Biochemist: A single tyrosine, set on a helix, is the only aromatic residue at this site on asymmetrical bis(5'-nucleosyl)-tetraphosphatase from Pancrustacea. The binder is a nanobody of 113 residues, numbered sequentially rather than by an antibody scheme.

The target sequence is: MAGCEVVKAAGFVIFRRQPALEYLLMQASYGIHHWTPPKGHVEQGEDLLQTAYRETEEEAGLSKNDLLLTNYSETINYEVNSKPKAVTYYLAELSDGASIKLSNEHQDYKWANLEDACKLVNFPEMQKVLRNCDTFLLSKK

The starting nanobody is: QVQLQESGGGLVQPGGSLRLSCAASGTLISKAGMGWYRQAPGKERELVASIHISGNTNYAESVEGRFTISRDNVKNTLYLQMNSLKPEDTAMYYCRDMFTFSWGQGTQVTVSS

Backbone model:
């Protein structure tokens, strides 16, 4: 069979310091109500970073000015309905004064430390991303 | 609309320095995040440095400590000071408006012995 088309998505792992590191997770209003960082599918004409910003604004009400980009990103690869999917997460800090405004796609959000964030996502590939982000932030000079 | 014009590229020896400029029109760089990207032959464009509207800066690991992004809000111009240049820095360099995601035309930097 001809090669399978990879479904591409992008999003942000968003952190804050209060004073310890906390990560933003959002609960889907559909399905099994899973928890993830904001993300969505790449649209025609976008690169991954454009997608991440657009989806984060749509889903969490955070503009480009609300996010302080770091130099870290990571792509996870898995299958959905036997099709390969790649999700790229950029790591950014929430700027002071920003507030979350959910869309209809999400019913709740939480700021969680690494341990609690990993419990909420309950998905090994995403847990690894969160741990890698945490390691990066703790080693940052 | 938004127009970005890079300049300051050229041929330089390893260890040398260059300063790139990006003159902006149709937007105020003081009110938008800005970034410098580069693209080496056969590679994708990569973010090299960015400056947030607040003044917060971010650098790719490969250039941190050697490159400095800055802006002059009066001249509406973005800069990239590149020191201690290496052959692997050879690329076409682009500035980008991170609010509208508009691109400049690029300026070539070649580092060779």
């Amino acid at each position: 069979m001809a090669g399978c088309e990879v479904v591409k998505a992008a999003g942000f792992v968003i952190f804050r310091r209060q004073p310890a590191l906390e990560y933003l997770l959002m609960q889907a209003s559909y399905g099994i109500h899973h928890w993830t960082p904001p993300k969505g599918h790449v649209e025609q004409g976008e690169d991954l970073l454009q997608t991440a910003y657009r989806e984060t604004e749509e889903e969490a009400g955070l503009s480009k000015n609300d996010l302080l980009l770091t130099n870290y990103s990571e792509t996870i690869n898995y299958e959905v309905n036997s099709k390969p999917k790649a999700v790229t997460y950029y790591l950014a800090e929430l700027s002071d004064g920003a507030s979350i405004k959910l869309s209809n796609e999400h019913q709740d959000y939480k700021w969680a430390n690494l341990e609690d964030a990993c419990k909420l996502v309950n998905f090994p590939e995403m847990q690894k991303v969160l741990r890698n982000c945490d390691t990066f932030l703790l080693s940052k000079k | 609309q938004v127009q970005l014009q890079e300049s300051g590229g050229g041929l330089v020896q390893p260890g040398g320095s260059l300063r790139l400029s990006c003159a902006a029109s149709g937007t105020l760089i003081s009110k938008a995040g800005m970034g410098w990207y580069r693209q080496a032959p056969g590679k994708e464009r990569e973010l090299v440095a960015s400056i947030h509207i607040s003044g917060n800066t971010n650098y790719a690991e490969s250039v941190e400590g050697r490159f400095t992004i800055s802006r002059d809000n009066v001249k509406n111009t973005l800069y990239l000071q590149m020191n201690s240049l290496k052959p692997e820095d050879t690329a076409m360099y682009y500035c980008r408006d991170m609010f509208t995601f508009s691109w400049g035309q690029g300026t070539q930097v070649t580092v060779s012995s």

How do they meet?

Structural biologist: Every structure here is a computed model of the pair, and every outcome is a prediction from such models, not a measurement. The binder's CDR2 lies along target N65 and L68 through N71. In its CDR3, R96 forms a salt bridge with target D47, and F101 rests against that tyrosine, Y53.

Biochemist: Binder M98, in CDR3, only grazes target L49 and K64. What does M98→D do?

Structural biologist: Predicted affinity is far lower, and the nanobody has no reliable placement. One possible cause is the cost of putting a charge beside the target's hydrophobic L49.

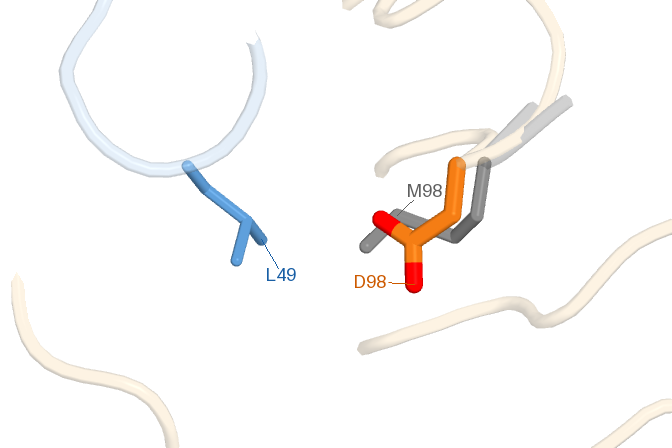
M98→D is shown near target L49, with the old side chain gray, the new one orange and the target blue. In every panel, a dashed line is a polar contact in that particular model; some don't hold up in repeat predictions, and the text doesn't count them.

Biochemist: In CDR2, N58 lies against target L69, T70 and N71 and hydrogen bonds to the backbone of N71. What about N58→H?

Structural biologist: The predicted effect is strongly negative. Histidine keeps target T70 and hydrogen bonds to K140, but gives up L69 and N71, while binder H52 stops packing against target N65. The ring probably fits poorly along this stretch.

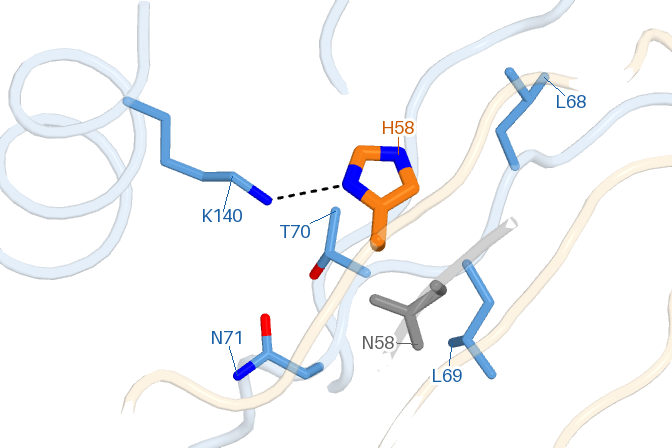
N58→H is shown with target L68, L69, T70, N71 and K140.

Biochemist: And N58→Y, replacing that same asparagine?

Structural biologist: The modelled interaction gets weaker. Tyrosine contacts target L68 and T70 and hydrogen bonds to E93. Binder L47 now touches target N71, and binder S50 and H52 hydrogen bond to the target's L69 backbone and S95, respectively. Yet H52 again loses its packing on target N65, and the gains apparently fail to repay the disruption.

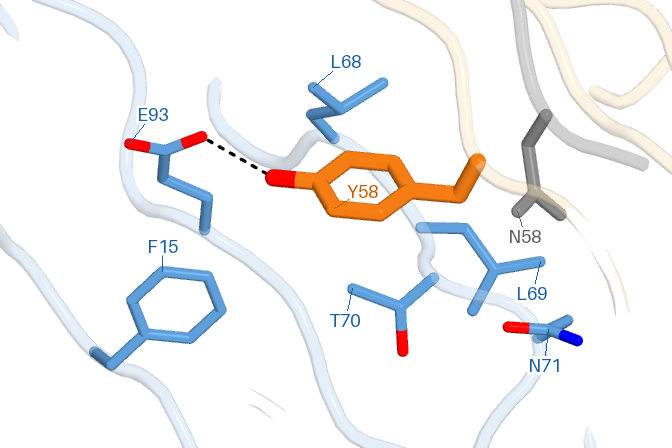
N58→Y appears among target F15, L68, L69, T70, N71 and E93.

Biochemist: Binder F101 sits against target Q50, Y53 and K64. How does F101→M fare?

Structural biologist: It is predicted to be tolerated, with no clear gain, so the parent sequence, our best so far, is still the starting one. Methionine keeps those partners and adds target L49. The backbone of binder F99 gains a hydrogen bond to target K64, while binder H52 loses its packing on target N65. A flexible hydrophobic chain seems able to stand in for the ring.

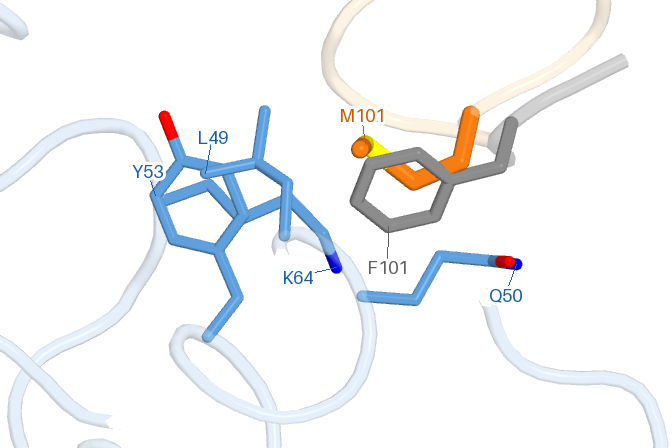
F101→M is drawn with target L49, Q50, Y53 and K64.

Biochemist: What if that phenylalanine becomes an acid, F101→D?

Structural biologist: That is predicted to be severely damaging, and no dependable complex emerges. Although target K64 is nearby, aspartate is probably too short and polar to cover the tyrosine and the lysine's hydrocarbon stem.

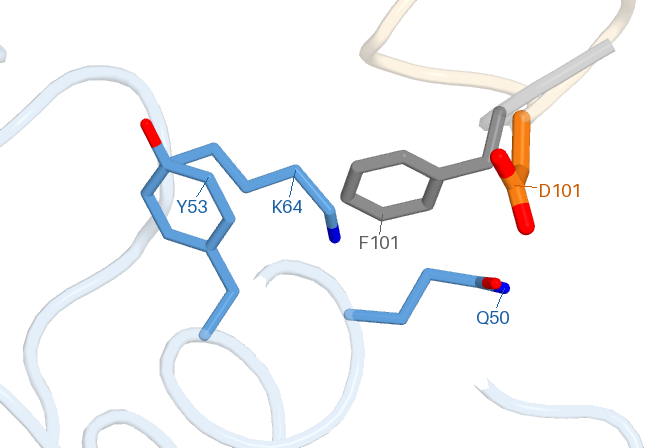
F101→D is laid onto the parent's pose beside target Q50, Y53 and K64.

Biochemist: Consider H52→Y/I53→L/S54→K in CDR2. H52 contacts target N65 and L68 and hydrogen bonds to the N65 backbone, I53 leans on target N65, and S54 brushes target L68.

Structural biologist: The modelled interaction gets much weaker, with no trustworthy arrangement of the chains. Losing the histidine's hydrogen bond is a plausible cause, but no single swap can take the blame.

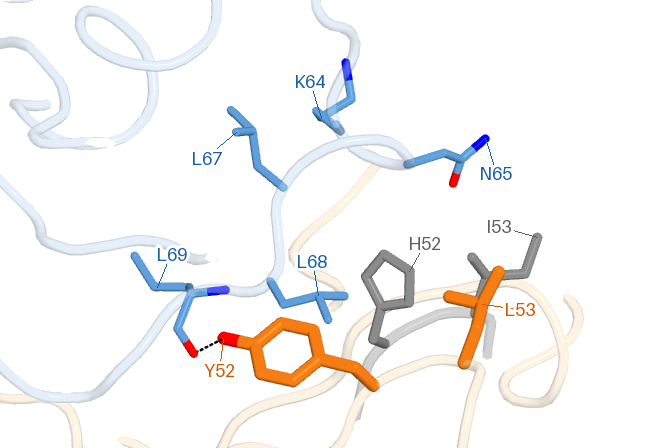
H52→Y/I53→L is shown with target K64, N65, L67, L68 and L69.

Biochemist: Binder R96 pairs with target D47. What follows from R96→Y?

Structural biologist: Predicted affinity is lower. The nanobody docks differently, with the tyrosine against target L68 and hydrogen bonded to the L69 backbone. This suggests that the salt bridge, which tyrosine cannot form, helps set the original orientation.

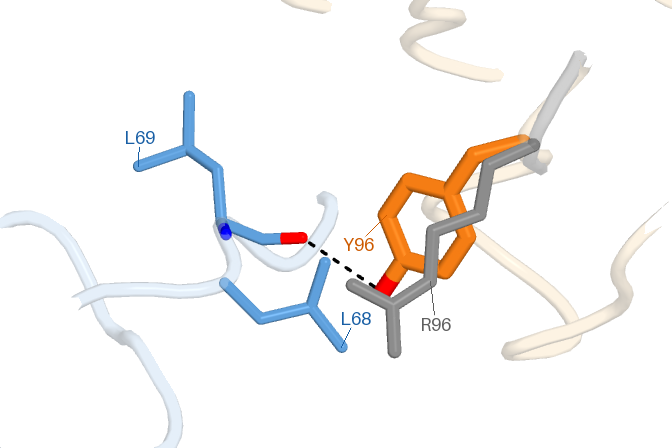
R96→Y appears near target L68 and L69, with the old binder laid onto the variant's pose.

Biochemist: N56 in CDR2 rests on target L68. How about N56→S?

Structural biologist: The predicted effect is neutral, and the parent sequence stays. Serine only skims that leucine, so the asparagine's contact probably contributes little.

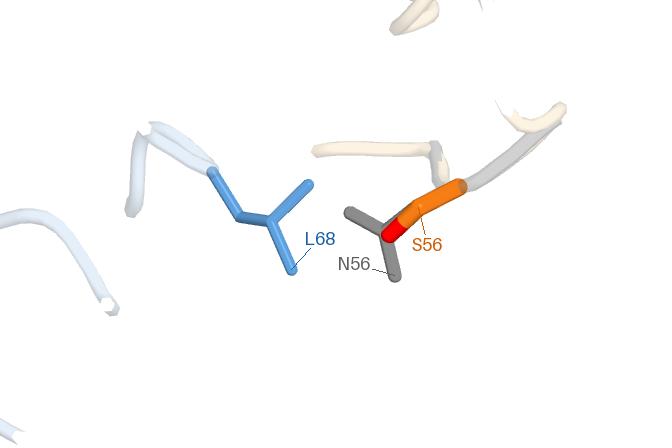
N56→S is shown beside target L68.

Biochemist: Take the variant S54→Q/R96→H/F99→Y. Binder S54 and F99 lightly touch target L68 and K64, respectively, and R96 has its bridge to target D47.

Structural biologist: Together these swaps are predicted to be highly damaging, leaving the binding mode unresolved. Histidine is shorter than arginine and mostly uncharged, so a lost salt bridge may contribute, though the other swaps could matter too.

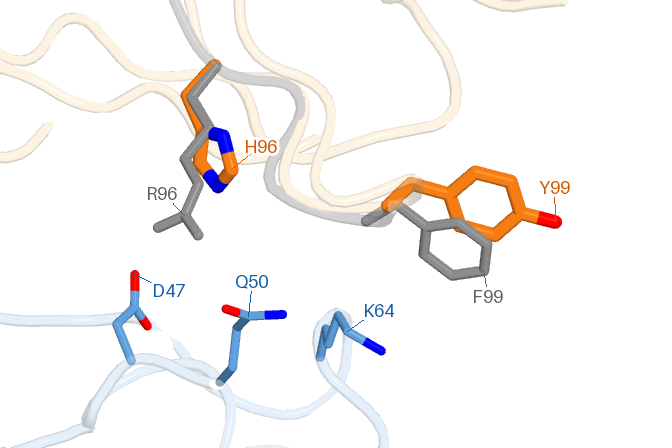
R96→H/F99→Y is laid onto the parent's pose near target D47, Q50 and K64.

Biochemist: What about I53→Q/N58→R/Y59→I? Binder I53 contacts target N65, N58 lies along target L69 through N71, and the backbone of Y59 hydrogen bonds to target N71.

Structural biologist: The predicted effect is negative, and the nanobody sits differently. Glutamine merely brushes target Y53 and L67 through L69, arginine hydrogen bonds to the backbone of target D96, and isoleucine finds no steady partner. The combination seems to pull CDR2 out of register.

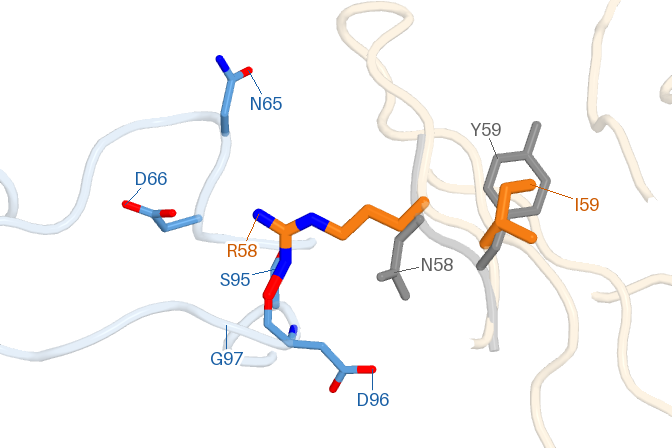
N58→R/Y59→I is drawn with target N65, D66, S95, D96 and G97, with the old binder laid onto the variant's pose.

Biochemist: Back at binder N58, with its packing and its hydrogen bond to the target's N71 backbone, what does N58→L do?

Structural biologist: Predicted affinity is about the same, and the swap is not kept. Leucine covers target L69, T70 and N71 without the hydrogen bond, while binder N56 slips off target L68. Since leucine resembles asparagine in shape and the rings do not, fit appears to matter more here than polarity.

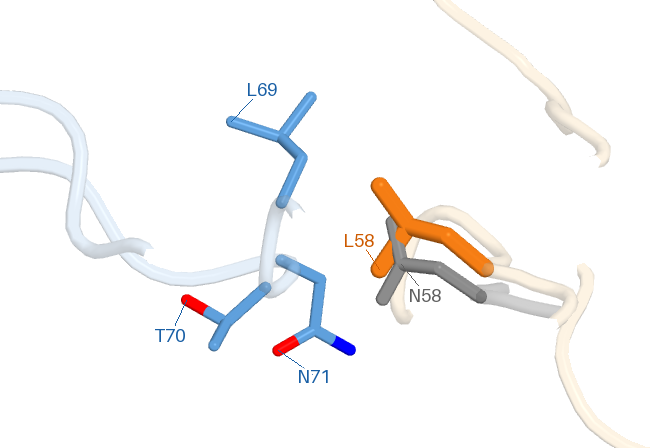
N58→L is shown against target L69, T70 and N71.

Biochemist: And F101→W, where the binder's phenylalanine meets target Q50, Y53 and K64?

Structural biologist: The modelled interaction gets stronger, and this variant becomes the parent sequence. Tryptophan touches the same residues, so its broader ring probably covers the patch more fully.

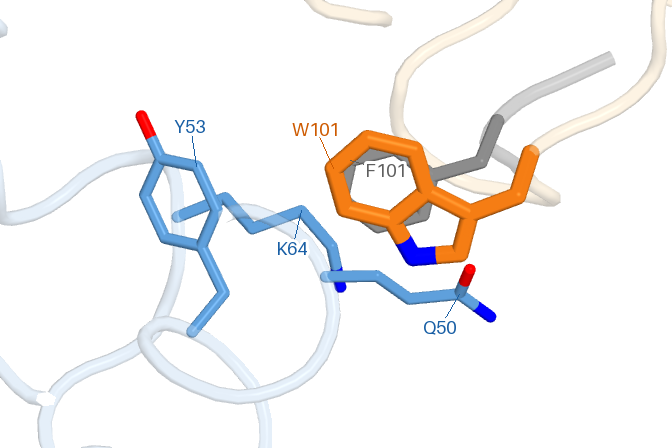
F101→W appears with target Q50, Y53 and K64.

Biochemist: In this parent, binder M98 makes glancing contact with target L49, Y53 and K64. What happens with M98→I?

Structural biologist: Predicted affinity is much lower, and no convincing pose remains. Those light contacts do not explain it. With both aspartate and isoleucine faring badly, methionine's flexible, unbranched chain may be needed to shape CDR3.

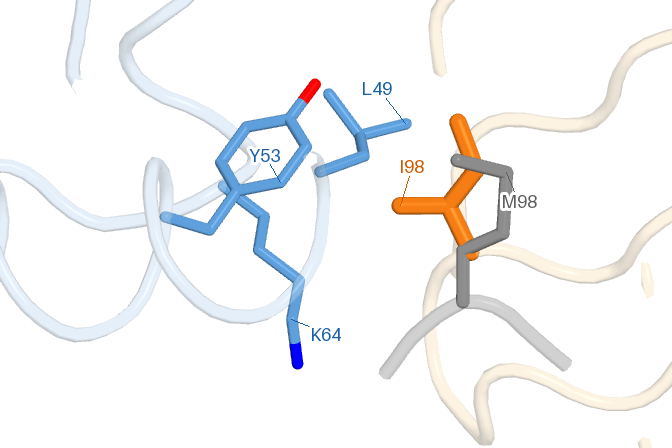
M98→I is drawn near target L49, Y53 and K64.

Biochemist: Now take I53→F/R96→G/F99→I. Binder I53 leans on target N65, R96 pairs with target D47 and now hydrogen bonds to Q50, and F99 grazes target K64.

Structural biologist: The predicted effect is sharply negative, and the nanobody cannot be placed with confidence. Glycine cannot make the arginine's interactions, which fits the earlier losses at binder position 96, but its share cannot be separated from the others.

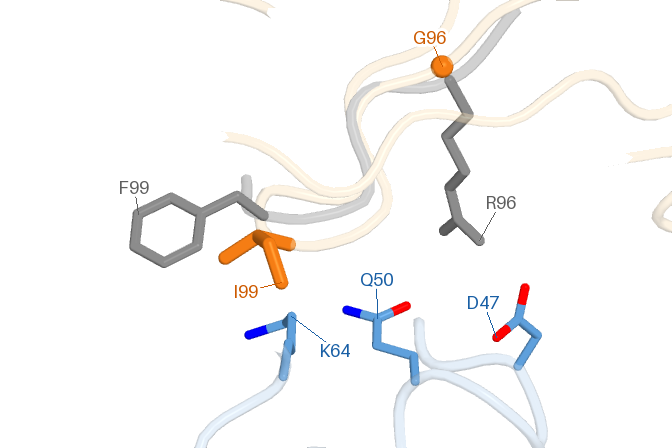
R96→G/F99→I is laid onto the parent's pose beside target D47, Q50 and K64.

Biochemist: G33 in CDR1 has no consistent contact with the target. What comes of G33→N?

Structural biologist: It is predicted to be advantageous and joins W101 in the parent sequence. Asparagine hydrogen bonds to the backbone of target K64, and binder F99 settles against that lysine. A short polar side chain seems to span a gap that glycine leaves open.

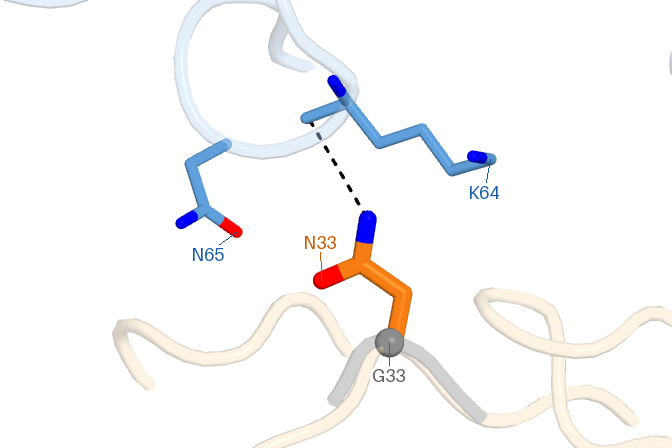
G33→N is shown with target K64 and N65.

Biochemist: Binder W101 covers target Q50, Y53 and K64. How does W101→H compare?

Structural biologist: The modelled interaction gets far weaker, without a credible docking position. Histidine is smaller and more polar, so hydrophobic surface probably counts for more here than simply having a ring.

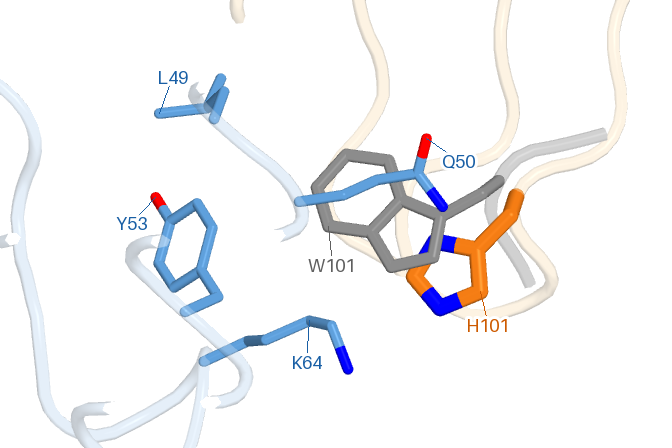
W101→H is laid onto the parent's pose near target L49, Q50, Y53 and K64.

Biochemist: What about L28→T/N56→I/F99→D? L28 in CDR1 has no steady target partner, binder N56 rests on target L68, and binder F99 now lies against target K64 and N65.

Structural biologist: Predicted affinity is higher, and all three swaps enter the parent sequence. Threonine still has no steady contact, isoleucine sits on target L68, and aspartate only grazes target K64. Binder N33 trades its bond to the target's K64 backbone for one to N65. Isoleucine may suit the leucine better, and the acid may benefit from the lysine's charge, although no salt bridge appears. The credit cannot be divided from this variant alone.

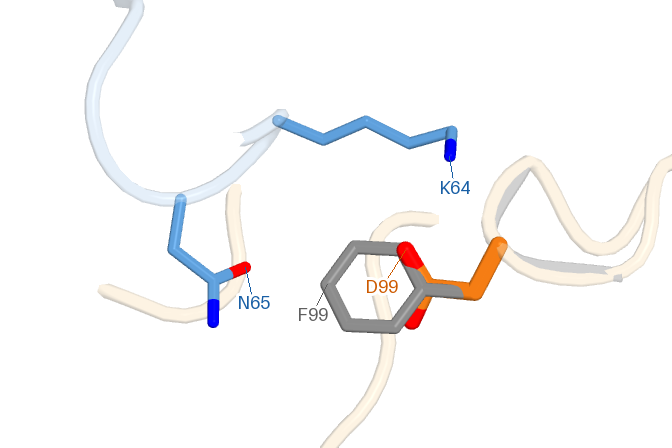
F99→D is shown beside target K64 and N65.

Biochemist: With binder D99 just brushing target K64, what does D99→W do?

Structural biologist: It is predicted to be damaging, so aspartate stays. Tryptophan presses against target K64 and N65, but binder N33 loses its hydrogen bond to N65, and binder H52 loses those to the target backbone at K64 and L67. The bulky ring probably gains its contact by displacing its neighbours.

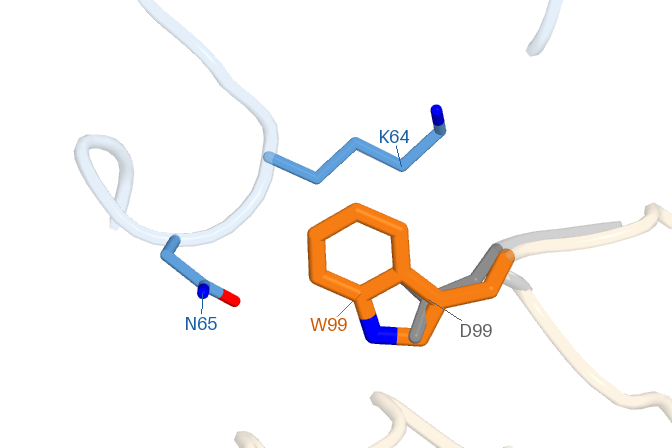
D99→W is drawn with target K64 and N65.

Biochemist: Which design comes out best overall?

Structural biologist: The one carrying L28→T/G33→N/N56→I/F99→D/F101→W. Its predicted affinity is far higher than at the start, and its interface is modelled with confidence.

Its sequence is: QVQLQESGGGLVQPGGSLRLSCAASGTTISKANMGWYRQAPGKERELVASIHISGITNYAESVEGRFTISRDNVKNTLYLQMNSLKPEDTAMYYCRDMDTWSWGQGTQVTVSS

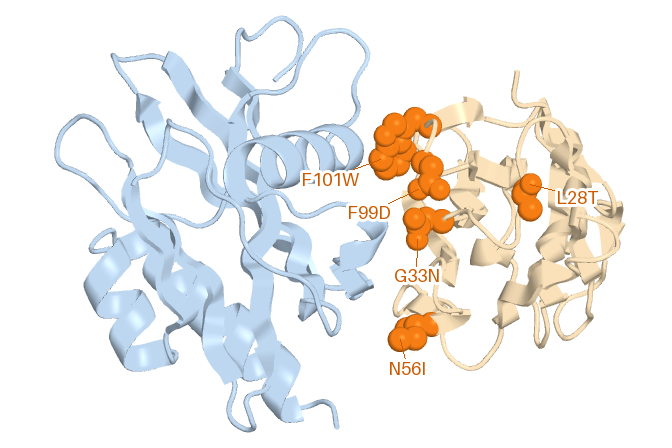
The whole final complex is shown with the target pale blue, the binder pale orange and the side chains that differ from the start as orange spheres.

Biochemist: So what does this target want from a binder?

Structural biologist: In CDR3, the predictions favor a large hydrophobic side chain at 101 against target Q50, Y53 and K64, with tryptophan the best of those tried. They also favor arginine at binder 96, reaching target D47 and Q50, methionine at 98 despite its faint contacts, and aspartate over tryptophan at 99.

Along target K64 through N71, they favor close fit and hydrogen bonds, many of them to the backbone. Binder N33, H52 and N58 supply such bonds, as does the backbone of Y59, though leucine also serves at 58. Isoleucines at binder 53 and 56 cover target N65 and L68, and framework E64 forms a salt bridge with target K140, but their individual worth is untested, as is that of binder H52 and Y59.

On the binder, the predictions argue against rings at 58, small polar or charged residues at 101, and replacing R96 or M98. They also disfavor extra bulk that gains contact at the expense of neighbouring hydrogen bonds.